Designing a minibinder for a Hymenobacter STAS/SEC14 domain-containing protein

The target is a STAS/SEC14 domain-containing protein from Hymenobacter.

Target sequence: MHVSDFLHVVYRADLDILFGRWMRLVSGAEMQAGYRYLLEQAAGRQCRHWLLDARRRINTDKEGAQWMVGTFLPDAGTHLGGHLRLAYLLGPVILRNQEADAAFPPPSFFVGKAFMAERFIEEGEAIAWLQGQNVSTV

Starting binder: MTEEEKEILFFIFFFIIYDLIESGGSEEDKKNLESFSKEELEFIIEELKKRGAERLAKIGEEYLKKIQ

The predicted pose of the binder on its target:
């Protein structure tokens, strides 16, 4: 399994942002491998600011999502010192489905967690949020 | 479920519903949605109502009737 086949990772040292671009639908095993690779790259640079481009989708089955949200993200956040920020870059259809967007966790969910996440449709806003600026979210 | 477990369940639901919407209702994404148990879907539907997502909650209620 070669992670580069389905996940393109670039660290931008000038921004201190790790970019992860999901290139296609993936299996549960590929998803786990991709996220673990992201953590390896982030840990080597002590990068706590990830931009994850999911506009081409990931195949997030329930087990994969449960592992990601319940196990991986908390563990990755703790490994990186407790302040991991993930900006999820999503396709614009979510803007036109406010009811589905309402399922995204409120800020109170992340209080006391080792990580926080937000969703965006514009890359510039995701970058600004990762750099600590107040920005509009989806 | 604990409050943390409930919040994690709803976060999981977000990613699955996002994929379903982006695909325009693909069979694979429908299968992912169907992997939630009846109990989990009932909780999700009630939380959707609390968040004002009444149309989506109604769709969920109609689905539950079909799977009896």
């Amino acid at each position: 399994m070669h992670v580069s086949d389905f996940l393109h990772v670039v660290y931008r040292a000038d921004l201190d942002i790790l970019f992860g671009r999901w290139m296609r639908l993936v299996s549960g095993a590929e998803m786990q491998a991709g996220y673990r690779y992201l953590l390896e790259q982030a840990a080597g640079r002590q990068c706590r600011h990830w931009l994850l481009d999911a506009r081409r989708r990931i195949n997030t089955d329930k087990e994969g999502a449960q592992w990601m949200v319940g196990t991986f993200l908390p563990d990755a956040g703790t490994h990186l010192g407790g302040h991991l920020r993930l900006a999820y870059l999503l396709g614009p259809v979510i803007l036109r489905n406010q009811e589905a967007d309402a399922a995204f966790p409120p800020p109170s969910f992340f209080v006391g967690k080792a990580f926080m996440a937000e969703r965006f449709i514009e890359e510039g806003e995701a970058i600004a949020w990762l750099q600590g600026q107040n920005v509009s979210t989806v | 479920m604990t409050e943390e477990e409930k919040e994690i369940l709803f976060f999981i639901f977000f990613f699955i519903i996002y994929d379903l919407i982006e695909s325009g209702g693909s069979e694979e994404d429908k299968k992912n949605l169907e992997s939630f148990s009846k109990e989990e879907l009932e909780f999700i539907i009630e939380e959707l109502k609390k968040r004002g997502a009444e149309r989506l909650a109604k769709i969920g209620e109609e689905y539950l009737k079909k799977i009896q």

Every structure and outcome here is a model's prediction, and none comes from an experiment.

The first mutant, containing F14L and E40I, is predicted to bind far more loosely than the starting design. Originally, Phe14 in the binder's first helix rests against target Leu90, Ala103 and Phe104, while binder Glu40 in the third helix forms a salt bridge with target Lys62. The mutant cannot be placed reliably, perhaps because it both shrinks a hydrophobic contact and removes a charge pair.

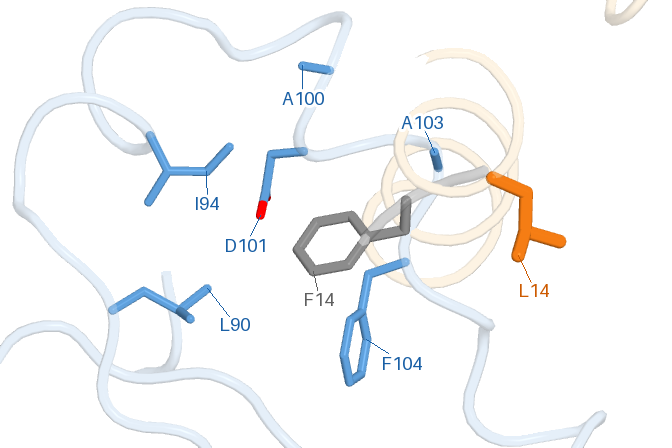
F14L overlaid on the earlier pose, with the old side chain gray, the new one orange, and target residues including Leu90, Ala103 and Phe104 blue. Only one of the repeated predictions is pictured each time, with dashes for its possible hydrogen bonds; only those that persist from model to model count as bonds in the text.

With I12V and I16N, predicted affinity sinks far below the start. These first-helix isoleucines together cover target Asp61, Lys62, Ala65 and Gln66. No trustworthy complex emerges, but a shorter valine and a polar asparagine would plausibly cover the carbon-rich parts of those residues less well.

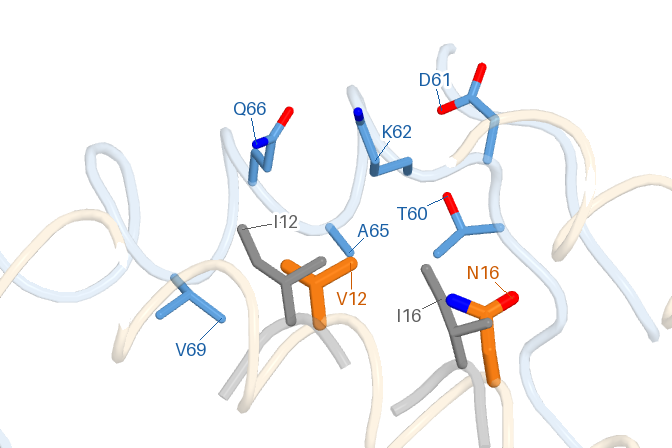
I12V and I16N beside target Asp61, Lys62, Ala65 and Gln66.

Next come E22V and S23E. This binder is expected to bind much more weakly than the start. Binder Glu22 lies against target Arg57 and Val93, and binder Ser23 only grazes that arginine. The new contacts are uncertain, so the cause is unclear, though valine's low helix propensity could contribute.

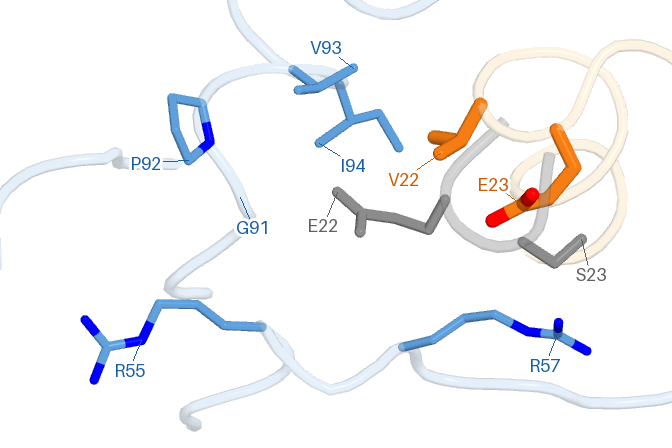
E22V and S23E near target Arg57 and Val93.

The sequence containing F14P and R51V binds far more loosely in the model. It gives up the ring facing target Leu90 and Phe104, along with binder Arg51's hydrogen bond to the backbone of target Ala102. It finds no convincing position, and proline, which lacks a backbone NH, may also distort the first helix.

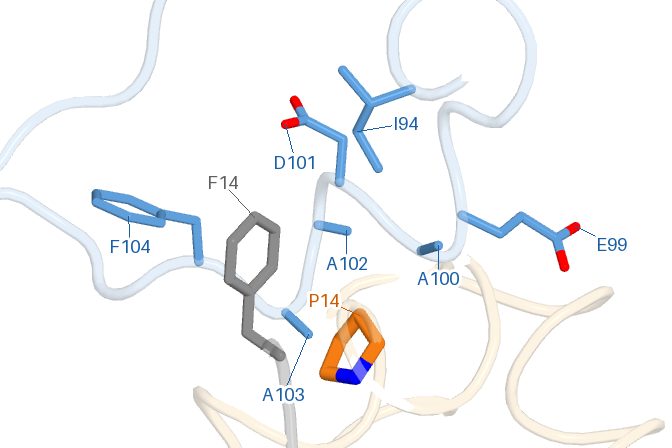
F14P overlaid on the earlier pose, near target Ala100, Ala103 and Phe104.

For F10S with I17M, computed affinity falls below the start. Binder Phe10 leans on target Ala103, which serine hardly reaches, and binder Ile17 meets target Ala100, whereas methionine finds no lasting partner. Contacts shift elsewhere too, but thinner hydrophobic cover over these alanines is a reasonable explanation.

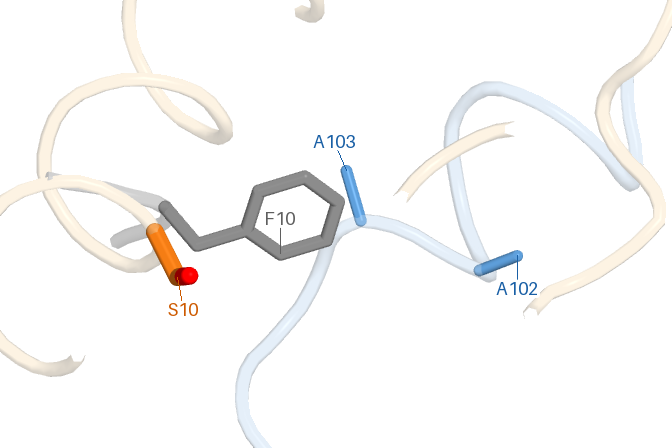
F10S beside target Ala102 and Ala103.

The next mutant carries E22A and R55E. It is predicted to bind more strongly than the start and becomes the best design so far, so both mutations carry forward. Binder Ala22 still touches target Arg57 but no longer Val93. Binder Glu55, in the fourth helix, keeps the backbone hydrogen bond to target Glu99 despite bringing a like charge close. These contacts don't explain the gain, although alanine may stabilize the first helix.

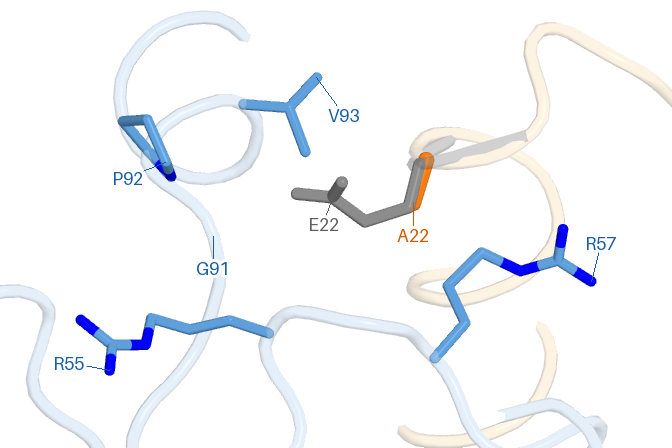
E22A near target Arg57 and Val93.

Adding S23D and R51W gives much looser predicted binding than the best design so far. Binder Asp23 gains a salt bridge with target Arg57, but binder Trp51 only brushes target Ala102, losing arginine's hydrogen bond. Binder Phe15 also parts from target Thr60. An attractive new charge pair apparently cannot offset the other changes.

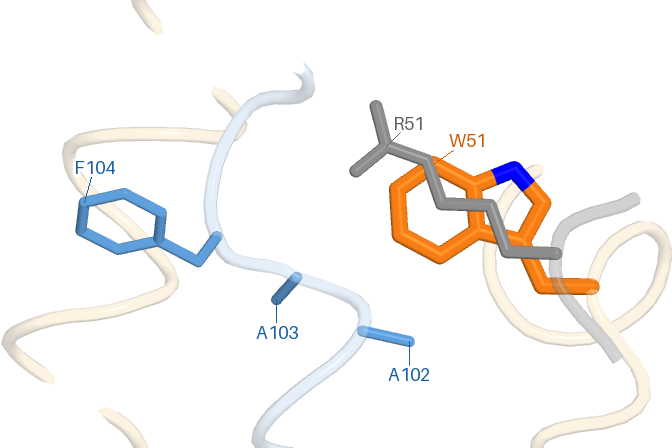
R51W beside target Ala102, Ala103 and Phe104.

The I16R and E40D mutant's modelled affinity drops far below the best design so far. Binder Ile16 and Glu40 both normally engage target Lys62. Its placement is unreliable, but arginine would bring positive charge near that lysine, and the shorter aspartate might struggle to keep the salt bridge.

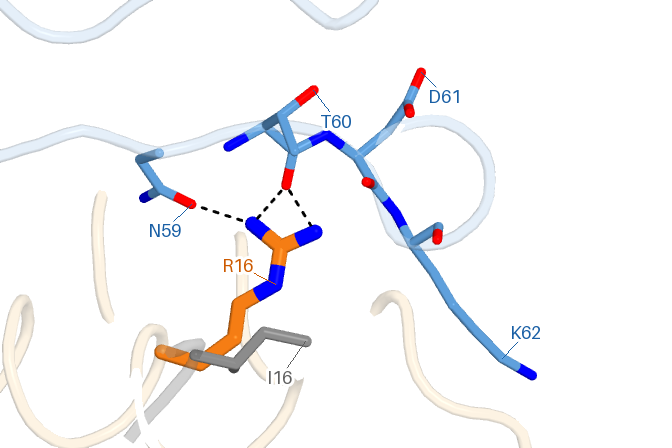
I16R near target Asp61 and Lys62.

With F14W and I16L, the binder is expected to bind about as strongly as the best design so far, which stays in place. Binder Trp14 keeps phenylalanine's partners and also reaches target Arg119. Binder Leu16 adds target Thr60, while binder Phe15 loses it. Both substitutions preserve hydrophobic character, which may be why the pair is tolerated.

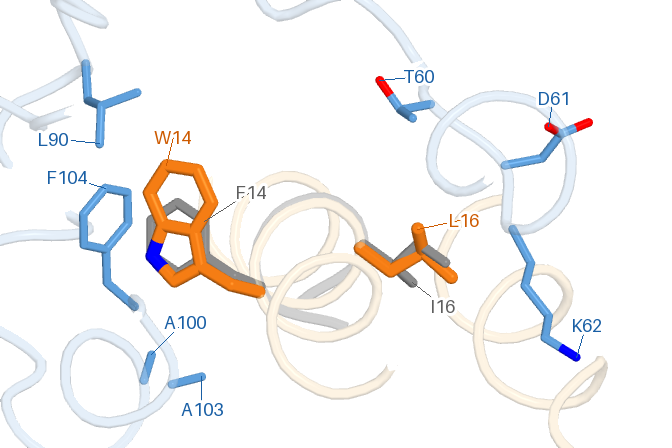
F14W and I16L among target Thr60, Lys62, Leu90 and Phe104.

The sequence containing I12H and N32F is predicted to bind far more loosely. Binder Ile12 sits against target Lys62, Ala65 and Gln66, and binder Asn32, in the second helix, hydrogen bonds to target Asn59 and touches Asp61. No dependable arrangement results, possibly because a greasy contact turns polar while a polar one turns bulky and greasy.

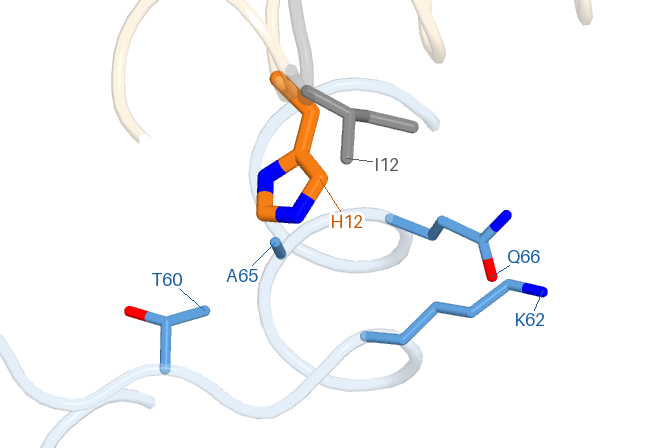
I12H beside target Lys62, Ala65 and Gln66.

With F14W and L20Y, computed affinity rises above the best design so far, and both join E22A and R55E. Binder Trp14 again spans target Leu90, Ala103, Phe104 and Arg119, and binder Tyr18 picks up target Val93. Binder position 20 has no stable target contact before or after, so any effect is presumably indirect. Since F14W brings no gain alongside I16L, tryptophan alone cannot be given the credit.

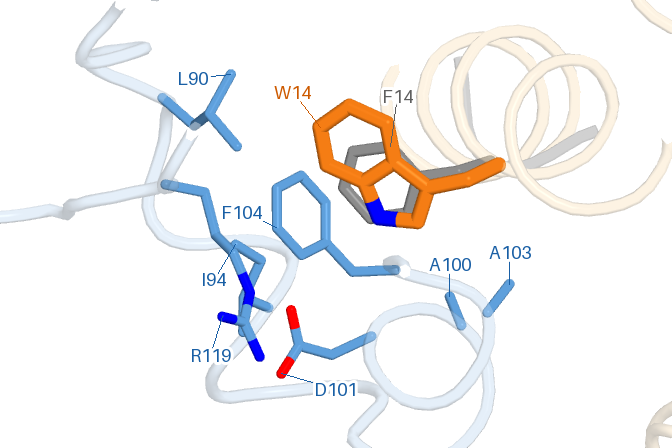
F14W among target Leu90, Ala103, Phe104 and Arg119.

Next are F15G and E54L. This binder is modelled as binding more weakly than the new best design. Binder Phe15 nestles among target Thr60, Met68, Val69 and Tyr88, whereas glycine merely skims target Ile58 and Thr60. Binder position 54 keeps its backbone hydrogen bond to target Glu99, so the missing ring and glycine's flexibility are the likelier causes.

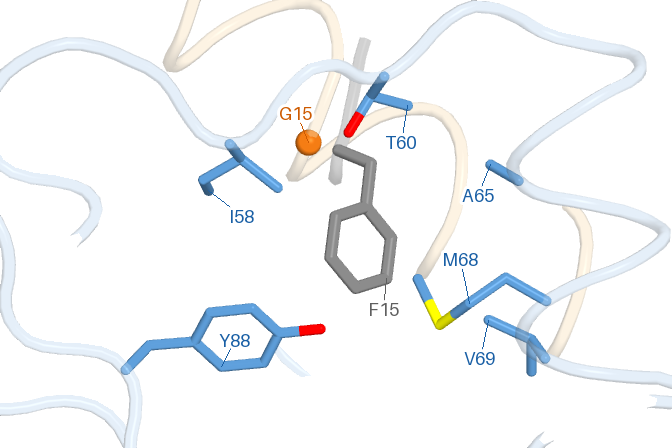
F15G near target Thr60, Met68, Val69 and Tyr88.

The sequence containing W14F and I21F binds with roughly unchanged predicted tightness and is not kept. Restoring binder Phe14 drops the contact with target Arg119, while binder Phe21 retains target Asn97 and Ala100 but loses Val93. Either aromatic seems workable at position 14, although the two mutations could be offsetting each other.

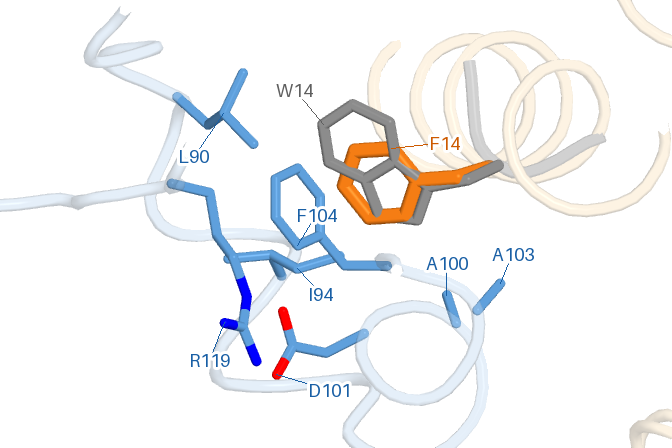
W14F among target Leu90, Ala103, Phe104 and Arg119.

The W14V and I16Q mutant's expected affinity sinks below the best design so far. Of tryptophan's partners, binder Val14 keeps only target Ala103. Binder Gln16 gains a hydrogen bond to the backbone of target Thr60 but leaves Lys62. Binder Tyr18 now reaches target Ala100 and Phe104, apparently without making up for the lost packing.

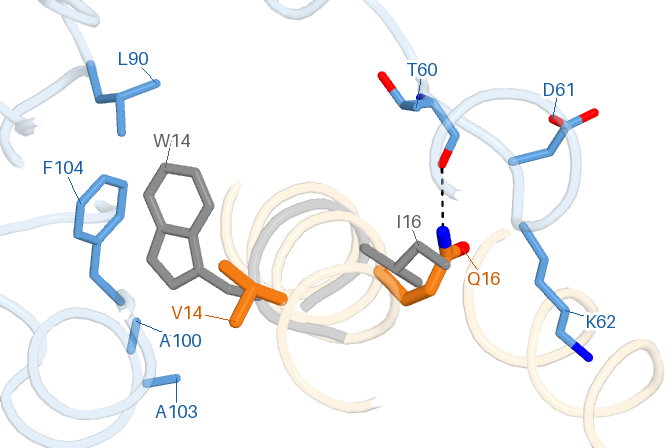
W14V and I16Q near target Thr60, Lys62, Leu90 and Ala103.

Now take F15P with D19E. This binder is predicted to bind much more weakly. Binder Pro15 touches only target Thr60, abandoning Met68, Val69 and Tyr88, and may bend the helix. Binder Glu19 gains a salt bridge with target Arg57 and bonds to the target backbone at Ile58 and Asn59, where aspartate uses Asn59 and Thr60. The new polar contacts seem a poor trade.

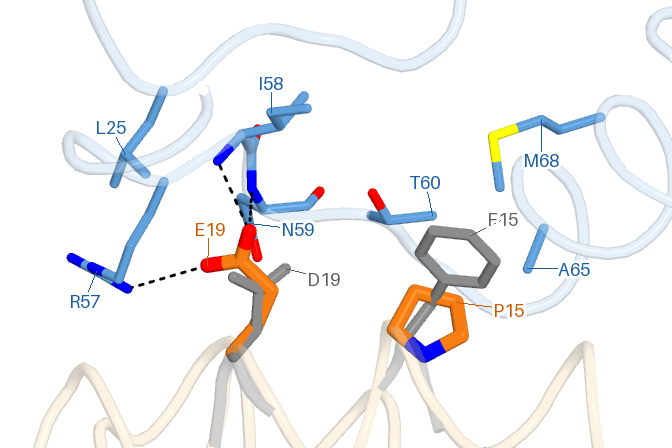
D19E and F15P beside target Arg57, Asn59, Thr60 and Met68.

The sequence containing F11N and E54K binds far more loosely in the model. Binder Phe11 fits among target Val69, Phe104, Pro105, Phe109 and Phe110, and asparagine loses Phe104 and Phe110. Binder Lys54 preserves the backbone bond to target Glu99, so suspicion falls mainly on putting a small polar amide into an aromatic patch.

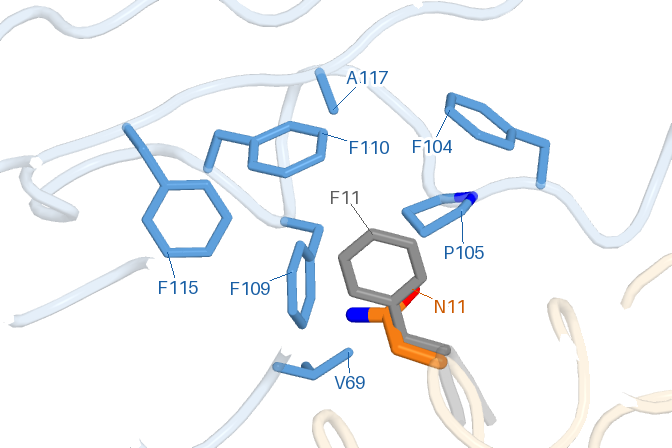
F11N among target Val69, Phe104, Pro105, Phe109 and Phe110.

For D19F with A53P, predicted affinity lands far below the best design so far. Binder Phe19 lies against target Arg57, Ile58 and Thr60, but its ring cannot reproduce aspartate's hydrogen bonds. Pro53, in a binder loop, adds contact with target Ala102, while binder Arg51 and Glu55 lose their hydrogen bonds to target Ala102 and Glu99, respectively. At both sites, packing appears to substitute badly for hydrogen bonding.

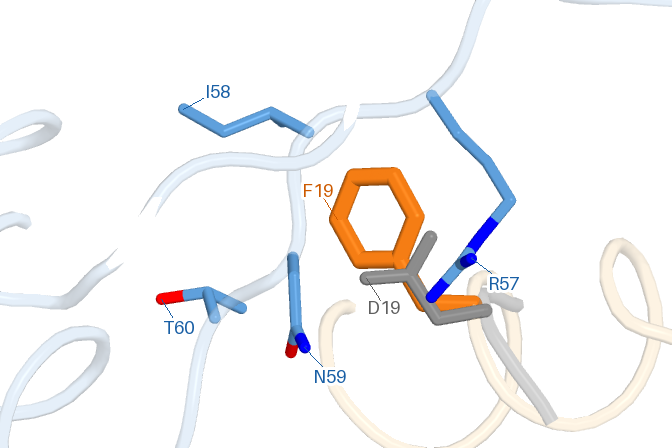
D19F beside target Arg57, Ile58, Asn59 and Thr60.

Another mutant combines F15W and L56Q. It is expected to bind much more weakly than the best design so far. Binder Trp15 keeps target Met68 and Tyr88 and reaches Leu90, but loses Thr60 and Val69, suggesting that the larger ring sits differently. Binder Gln56 touches target Ala100, giving up leucine's packing and backbone bond with target Glu99. Either change could be responsible.

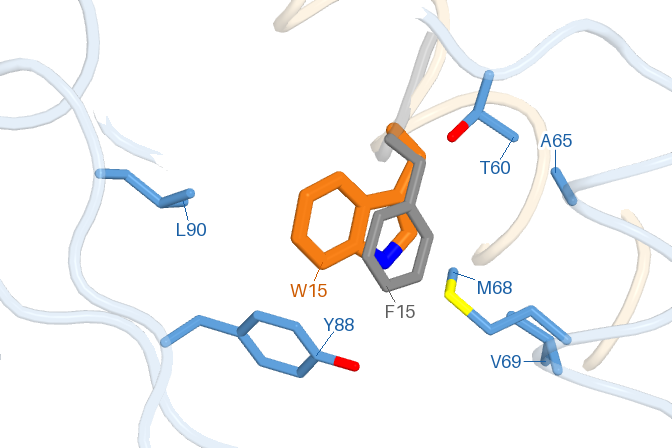
F15W among target Thr60, Met68, Val69, Tyr88 and Leu90.

The best design overall carries F14W, L20Y, E22A and R55E. It has a confidently modelled interface and is predicted to bind more tightly than the start.

Final binder: MTEEEKEILFFIFWFIIYDYIASGGSEEDKKNLESFSKEELEFIIEELKKRGAEELAKIGEEYLKKIQ

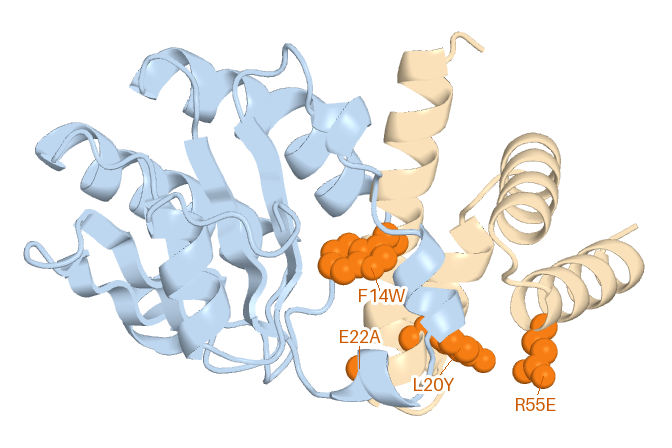
The final complex, with the target pale blue, the binder pale orange and the side chains changed by F14W, L20Y, E22A and R55E as orange spheres.

For this target, the predictions favor a first binder helix with an aromatic face: Phe11 against the target patch around Phe104 and Phe110, phenylalanine or tryptophan at 14 against target Leu90 and Ala103, and Phe15 against target Met68, Val69 and Tyr88. Beside these, they favor aliphatic side chains, with isoleucine at binder position 12 and isoleucine or leucine at 16.

Around that core, the favored binder keeps Asp19 bonded to the target backbone at Asn59 and Thr60, Glu40 paired with target Lys62, Arg51 bonded to target Ala102, and the backbone of positions 54 to 56 holding target Glu99. Binder Tyr20, Ala22 and Glu55 are worth retaining, though paired mutations leave individual contributions uncertain throughout. The predictions argue against prolines in the first helix, small or polar replacements on its hydrophobic face, and bulky aromatics in place of the binder's hydrogen-bonding Asp19, Asn32 or Arg51.